Nanobody substitutions against an actinomycete transcriptional regulator

The site posed a problem of mixed chemistry: a largely helical surface on which leucines and a valine lay among arginines and an aspartate. A binder had to cover nonpolar side chains without leaving the neighbouring charges stripped of water and unpaired. The target was a predicted transcriptional regulator from Actinomycetes, possibly one domain of it.

Target sequence: MGIGELSARTGVSARSLRYYEEQGLLFPGRTPAGHRRYSSDAAVRVLLVQRLFAAGLGSTEIAPLLPWLLGGSDGRAEGIESLRAHRRELEGRIMRLRDTAEILDEVLEEHAAS

Starting nanobody: QVQLVESGGGLVQAGGSLRLSCAASGSISSNDPMGWYRQAPGKQRDFLAVILSERLTLYADSVKGRFTISRDNAKNTAYLQMNSLKVEDTAVYYCAAGGKGDFKFDYWGQGTQVTVSS

This is the structural model for those sequences.
Amino acid sequence: MGIGELSARTGVSARSLRYYEEQGLLFPGRTPAGHRRYSSDAAVRVLLVQRLFAAGLGSTEIAPLLPWLLGGSDGRAEGIESLRAHRRELEGRIMRLRDTAEILDEVLEEHAAS
Amino acid sequence: QVQLVESGGGLVQAGGSLRLSCAASGSISSNDPMGWYRQAPGKQRDFLAVILSERLTLYADSVKGRFTISRDNAKNTAYLQMNSLKVEDTAVYYCAAGGKGDFKFDYWGQGTQVTVSS
Repeated sequence: MGIGELSARTGVSARSLRYYEEQGLLFPGRTPAGHRRYSSDAAVRVLLVQRLFAAGLGSTEIAPLLPWLLGGSDGRAEGIESLRAHRRELEGRIMRLRDTAEILDEVLEEHAAS
Repeated sequence: QVQLVESGGGLVQAGGSLRLSCAASGSISSNDPMGWYRQAPGKQRDFLAVILSERLTLYADSVKGRFTISRDNAKNTAYLQMNSLKVEDTAVYYCAAGGKGDFKFDYWGQGTQVTVSS
């Protein structure tokens, strides 16, 4: 299938699909005319990559996770530790945002009662 | 070897619901992905949903919010709950399973027909 059809099936923009290729996360074939061609299974890879970017992972963190997330065993222990480290980083960011929101709540309470 | 048997297809009116089942036999682990595809006449096989683990599910844009994939590891069975069915959902539905981290499923079922009437 072409890039436009893959984009429609996944809801991922063609610009993002080209970015995934540039980052080594997606490997299209080419027609004799040089147009990108994807196998029918490319949609699963695209959707998994999109989900991992949405979780805040970078491309270098995502690439080694893809094989074992699809049933492989290579790199599982390293992949799990990478995800746990990322989860700890996210938790720290959540705590900082919660503290920030509490400050705003105090300002609102001080000024909204009048 | 893994054998996949789909069931639960049939005729349903638009707006209705169906639940497809895919029973896997043979050596498939709870870490092996299972997925659902469909093929309408004259079209390529189209991805619908995959379950990579109990909590990691991915959906094609066209079925997101209407279809839910789930898995019972004790029974080696995947399910596709299909709600708010449309005439455009008429197709042969295929279960797929396995893959060695290469984004291609090694095992496919024979398919079950789903027909949505207006």

All structures and binding effects here were model predictions, and none was an experimental finding. Residues were numbered sequentially along each chain, not by an antibody scheme. Each mutant was built on the working design, the best so far, and replaced it only by outranking it.

Mutant 1. The binder received glutamine in place of Asn31 in CDR1 and aspartate in place of Phe103 in CDR3. Asn31 had grazed the target's Gly71 and Arg76, while Phe103 had rested against Arg45 and Leu70. With both substitutions, the binder likely ranked above the starting design, and it became the working design. Gln31 hydrogen-bonded to Arg76, and Asp103 lay against Asp41 and Arg45, forming a salt bridge with the latter, although the binder's Leu52 lost contact with Leu70. Either new polar pairing could have contributed.

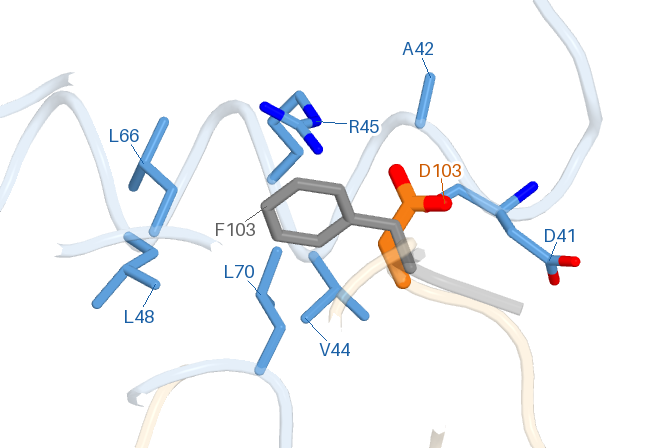
Aspartate (orange) in place of Phe103 (gray), with target residues in blue, including Asp41, Arg45 and Leu70. In every panel, a dashed line is a polar contact in that particular model; the text follows the consensus of the predictions, so the two can differ.

Mutant 2. Phenylalanine went back in place of Asp103, which had touched the target's Asp41 and paired with Arg45. With this reversion, the binder was expected to bind less tightly. The ring settled on Val44 and Leu70, and the binder's Asp102 took over the salt bridge. Since Gln31 was retained, this isolated a benefit from Asp103, probably because a small acid suited the charged patch.

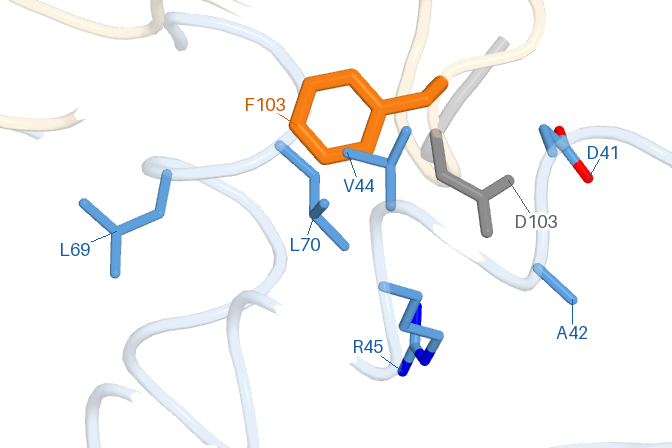
Phenylalanine in place of Asp103, near the target's Asp41, Val44, Arg45 and Leu70.

Mutant 3. Serine was put in place of Leu52, a CDR2 residue that had leaned on the target's Leu48. Once this substitution was made, the binder was predicted to hold the target far more loosely. No reliable bound arrangement emerged. A short hydroxyl side chain presumably could not cover Leu48 as the leucine had.

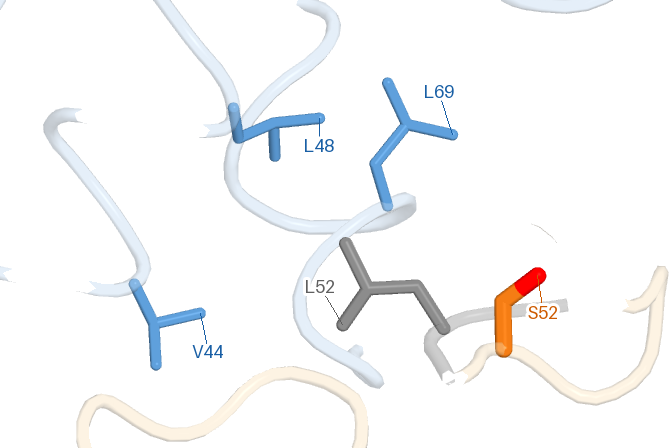
Serine in place of Leu52, overlaid on the earlier pose beside the target's Val44, Leu48 and Leu69.

Mutant 4. CDR2 received arginine in place of Ser53, which had made no lasting contact with the target. The predicted result was an improvement, and this mutant became the working design. Arg53 lay against the target's Trp68 and Leu69 and hydrogen-bonded to the backbone of Trp68 and Gly72, while the binder's Gln31 lost its bond to Arg76. Arginine probably supplied both the reach and the donors needed for carbonyls around the end of that helix.

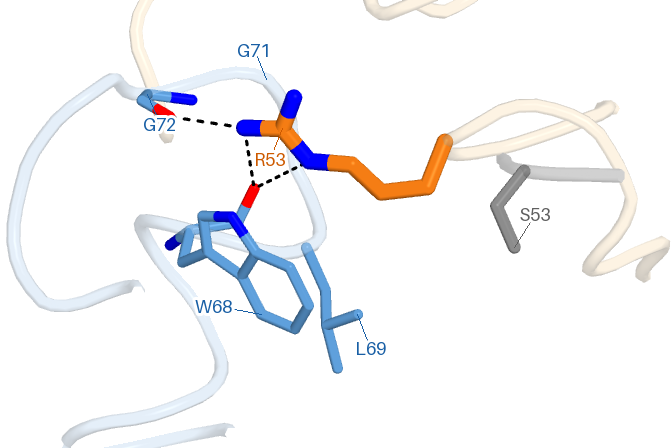
Arginine in place of Ser53, with the target's Trp68, Leu69, Gly71 and Gly72.

Mutant 5. CDR3 received tyrosine in place of Gly99 and leucine in place of Asp102. Gly99 had brushed the target's Leu70 and Gly71, and Asp102 had brushed Arg45 and Leu70. With this pair, the binder likely ranked below the working design. Tyr99 contacted Val44 and Leu70 and hydrogen-bonded to the Asp41 backbone, while Leu102 only skimmed Arg45. The binder's Phe105 gained a backbone hydrogen bond to Asp41, but Asp103 came away from Arg45. Weaker charge pairing may have outweighed the gains, though neither substitution was tested alone.

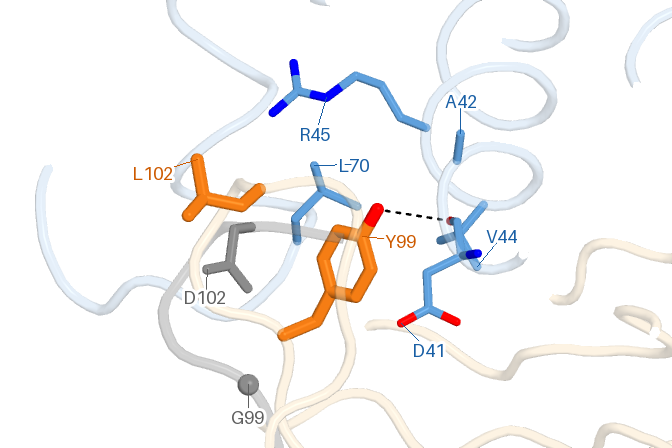
Tyrosine in place of Gly99 and leucine in place of Asp102, near the target's Asp41, Val44, Arg45 and Leu70.

Mutant 6. Leucine went in place of Pro33, which had sat against the target's Gly71. With this CDR1 substitution, the binder was expected to bind much less tightly. Leu33 met Leu70 instead, and the binder's Gly101 gained a backbone hydrogen bond to that residue. These contacts did not explain the loss; proline's restraint of the loop backbone may have mattered.

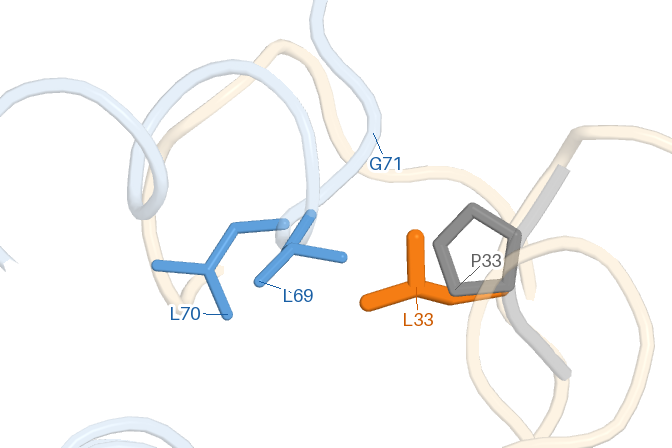
Leucine in place of Pro33, beside the target's Leu69, Leu70 and Gly71.

Mutant 7. The binder received glutamine in place of Pro33 and histidine in place of Gly99. The proline had rested on the target's Gly71, and the glycine had lightly touched Leu70 and Gly71. Once both were replaced, predicted binding was far looser, and the complex could not be placed with confidence. Larger polar groups may have crowded this stretch of the target, but their effects could not be separated.

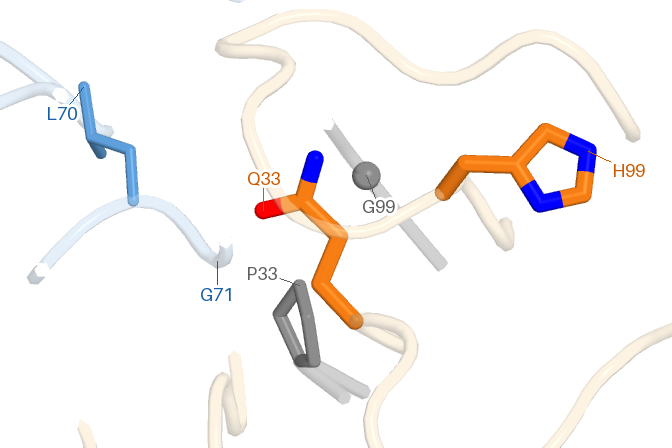
Glutamine in place of Pro33 and histidine in place of Gly99, with the target's Leu70 and Gly71.

Mutant 8. Aspartate went in place of Leu58 in CDR2, and glutamate in place of Asp103. Leu58 had covered the target's Leu47, Leu48 and Arg51, while Asp103 had lain against Asp41 and Arg45. The prediction was a large regression from the working design, with no dependable pose. Burying a carboxylate against leucines was a plausible cost, although the longer acid at 103 could also have contributed.

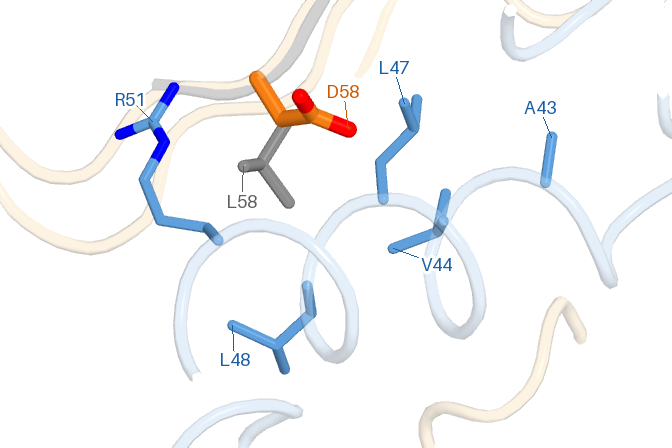
Aspartate in place of Leu58, overlaid on the earlier pose by the target's Leu47, Leu48 and Arg51.

Mutant 9. The binder received methionine in place of Leu56 in CDR2 and asparagine in place of Gly101 in CDR3. Leu56 had pressed on the target's Arg51, and Gly101 had skimmed Arg45, Leu66, Pro67 and Leu70 through Gly72. With these substitutions, the binder likely ranked far below the working design. Met56 only grazed Leu48 and Arg51, and Asn101 kept no consistent contact. The fit appeared to have loosened at both positions.

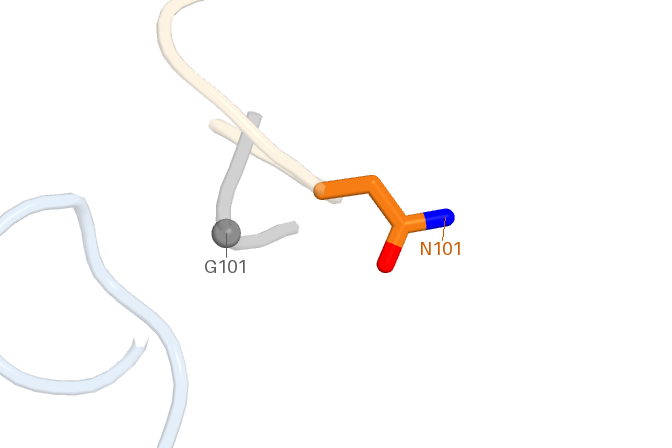
Asparagine in place of Gly101, with the old binder overlaid on the new pose and no target residue close enough to draw.

Mutant 10. Arginine went in place of Pro33, and isoleucine in place of Leu58. The proline had touched the target's Gly71, and the leucine Leu47, Leu48 and Arg51. With this combination, the binder was expected to bind much less tightly. Arg33 formed a salt bridge with Asp41, lay against Leu70 and hydrogen-bonded to its backbone. Ile58 kept both leucines but lost Arg51, and the binder's framework Asp61 let go of Arg9 and Gly11. Either substitution may have shifted the binder enough to cost those contacts.

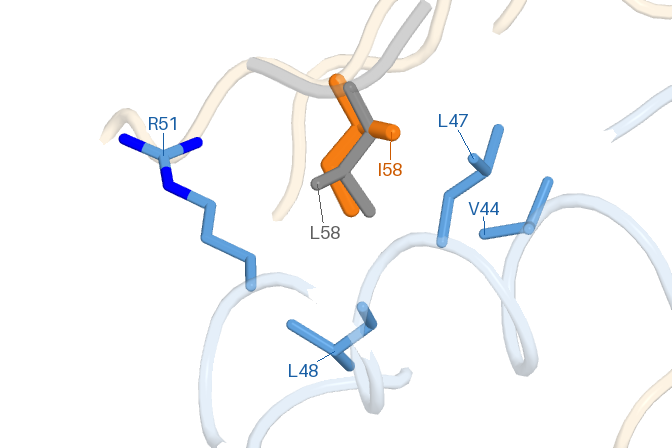
Isoleucine in place of Leu58, with the target's Val44, Leu47, Leu48 and Arg51.

Mutant 11. Tyrosine was put in place of Val50, a CDR2 residue that had met the target's Val44. Once the ring was introduced, the modelled binding was far weaker. Tyr50 still touched Val44 and added a hydrogen bond to the Leu69 backbone. However, the binder's Leu52 moved from Leu48 to Leu69, and Arg53 lost its hold on Trp68. The extra bulk probably displaced these neighbours.

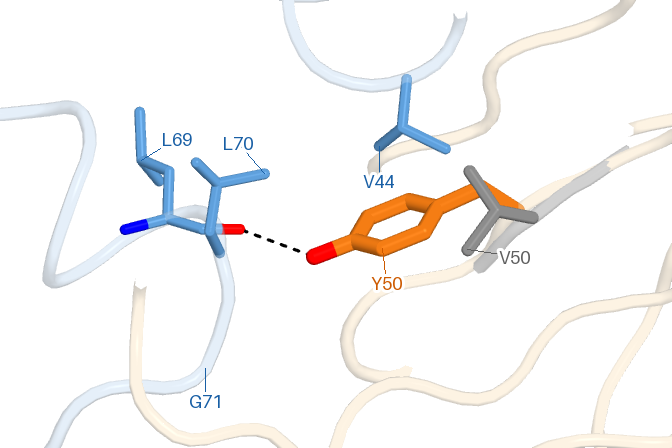
Tyrosine in place of Val50, near the target's Val44, Leu69 and Leu70.

Mutant 12. Phenylalanine again went in place of Asp103, now with Arg53 present. The aspartate had adjoined the target's Asp41 and Arg45. The computed outcome was a large regression. Phe103 touched only Leu70, again suggesting that nonpolar contact there was a poor trade for an acid beside Arg45.

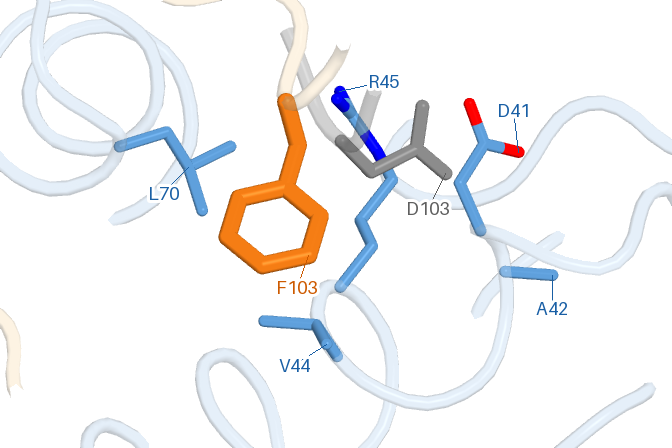
Phenylalanine in place of Asp103, among the target's Asp41, Val44, Arg45 and Leu70.

Mutant 13. CDR3 received leucine in place of Gly101 and glutamine in place of Asp103. Gly101 had lightly touched the target's Arg45 and the stretch around Leu70, while Asp103 had met Asp41 and Arg45. With both substitutions, the binder likely ranked far below the working design. Leu101 contacted Val44 and Leu70, forming a backbone hydrogen bond with the latter, but Gln103 merely brushed Asp41. The binder's Asp102 paired with Arg45 and touched Leu70, while Leu58 lost Arg51. Added bulk, lost charge or both may have unsettled the loop.

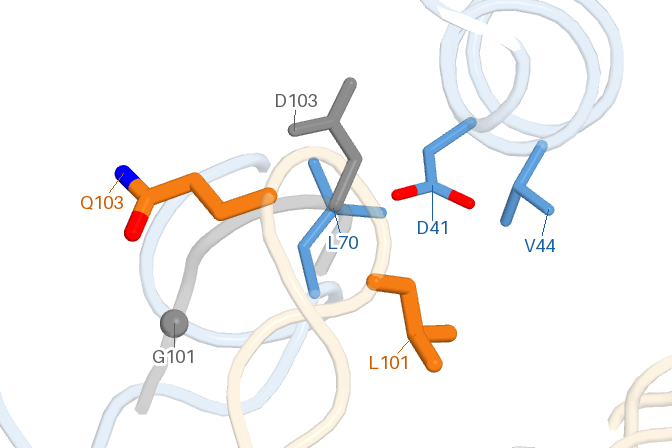
Leucine in place of Gly101 and glutamine in place of Asp103, with the old binder overlaid on the new pose near the target's Asp41, Val44 and Leu70.

Mutant 14. Leucine went in place of Gly101, and proline in place of Lys104. The glycine had made glancing contacts around the target's Leu70, and the lysine had grazed Asp41. With this pair, the binder was expected to bind much less tightly. No credible pose was found. Both substitutions restricted backbone freedom, so either might have kept CDR3 from its bound shape.

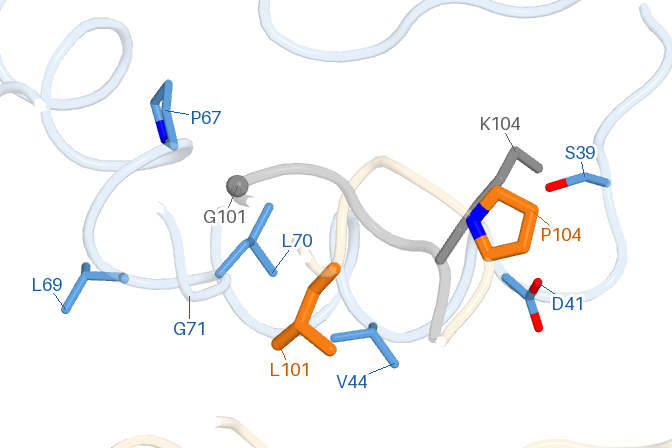
Leucine in place of Gly101 and proline in place of Lys104, overlaid on the earlier pose near the target's Asp41, Pro67 and Leu70.

Mutant 15. The binder received phenylalanine in place of Pro33 and serine in place of Arg53. Pro33 had touched the target's Gly71, while Arg53 had engaged Trp68, Leu69 and Gly72. Once these were exchanged, predicted binding was far looser, and the binder had no well-defined placement. Serine gave up the arginine's reach, but earlier designs had docked with it, so Phe33 probably added a penalty of its own.

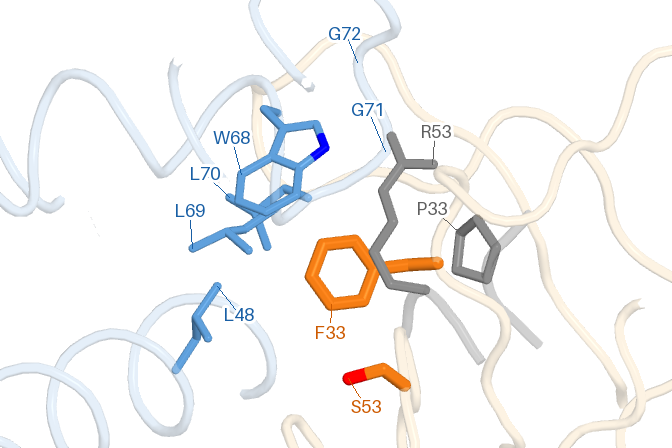
Phenylalanine in place of Pro33 and serine in place of Arg53, with the target's Trp68, Leu69, Gly71 and Gly72.

Mutant 16. Tryptophan went in place of Leu52, which had rested on the target's Leu48. The modelled result was a large regression, without a trustworthy bound structure. Since serine had also fared badly, the position seemed to need a nonpolar side chain of about leucine's size.

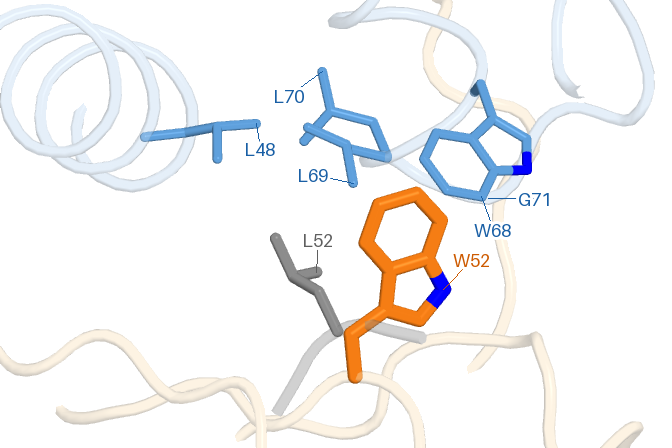
Tryptophan in place of Leu52, overlaid on the earlier pose beside the target's Leu48, Trp68 and Leu69.

Mutant 17. Glycine was put in place of Pro33, the binder's contact with the target's Gly71. With this substitution, the binder likely ranked below the working design. Gly33 made no persistent contact, although the binder's Gly101 gained a backbone hydrogen bond to Leu70. The loss was milder than with leucine, suggesting that proline offered both rigidity and a compact fit.

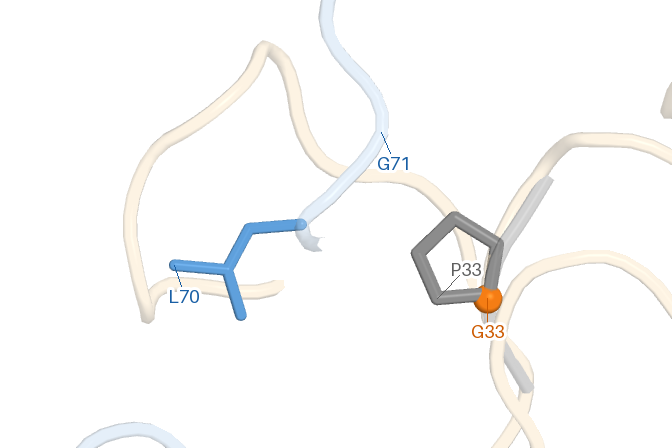
Glycine in place of Pro33, next to the target's Leu70 and Gly71.

Mutant 18. Asparagine alone went in place of Gly101, which had skimmed the target's Arg45, Leu66, Pro67 and Leu70 through Gly72. With this substitution, the binder was expected to bind much less tightly. Asn101 lay against Pro67, and the binder's Asp102 gained a salt bridge with Arg45. Every mutant replacing this glycine had fared badly, so its small size or backbone freedom probably let CDR3 approach closely.

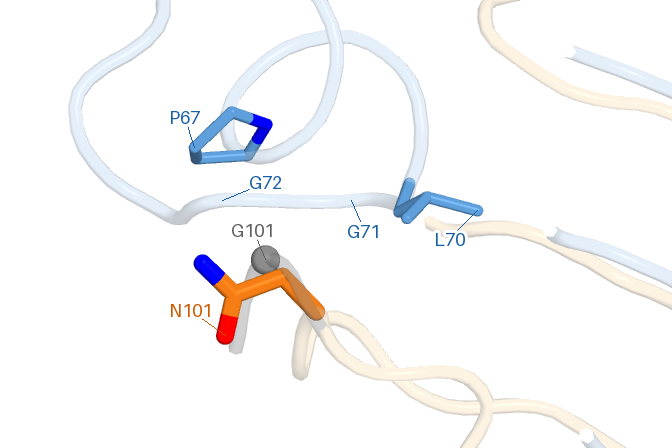
Asparagine in place of Gly101, with the target's Pro67, Leu70, Gly71 and Gly72.

The best design overall was mutant 4, carrying Gln31, Arg53 and Asp103. It was predicted to rank far above the starting nanobody, with moderate confidence in its modelled interface.

Final sequence: QVQLVESGGGLVQAGGSLRLSCAASGSISSQDPMGWYRQAPGKQRDFLAVILRERLTLYADSVKGRFTISRDNAKNTAYLQMNSLKVEDTAVYYCAAGGKGDDKFDYWGQGTQVTVSS

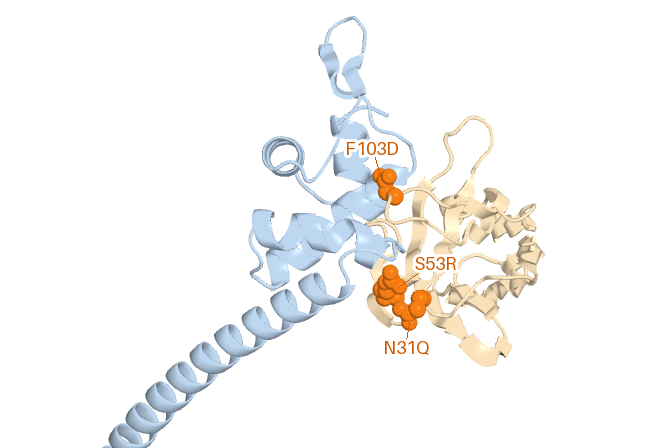
The final complex, with the target pale blue, the binder pale orange and side chains that differ from the start as orange spheres.

The predictions favored a close-fitting nonpolar centre, with the binder's Phe47, Val50, Leu52 and Leu58 covering the target's Val44, Leu47 and Leu48, and Leu56 and Leu58 against Arg51. Around it, they favored arginine at binder position 53, reaching the backbone of Trp68 and Gly72, and aspartate at 103 beside Arg45, although its salt bridge did not persist in the final model. Gln31 was never shown to help by itself. The binder's Tyr37 bonded to Asp41, Asp46 and Asp61 to Arg9, and the Thr57 backbone to Arg51, but these positions and Phe47 went untested.

The predictions also favored keeping the binder's Pro33 and Gly101, which lay near the target's Leu70 and Gly71. They disfavored aromatic bulk at binder positions 50, 52 and 103, a small polar residue at 52 and, less certainly, a charge at 58. New hydrogen bonds and salt bridges often appeared in lower-ranked mutants, so an added contact counted for little when it disturbed the existing fit.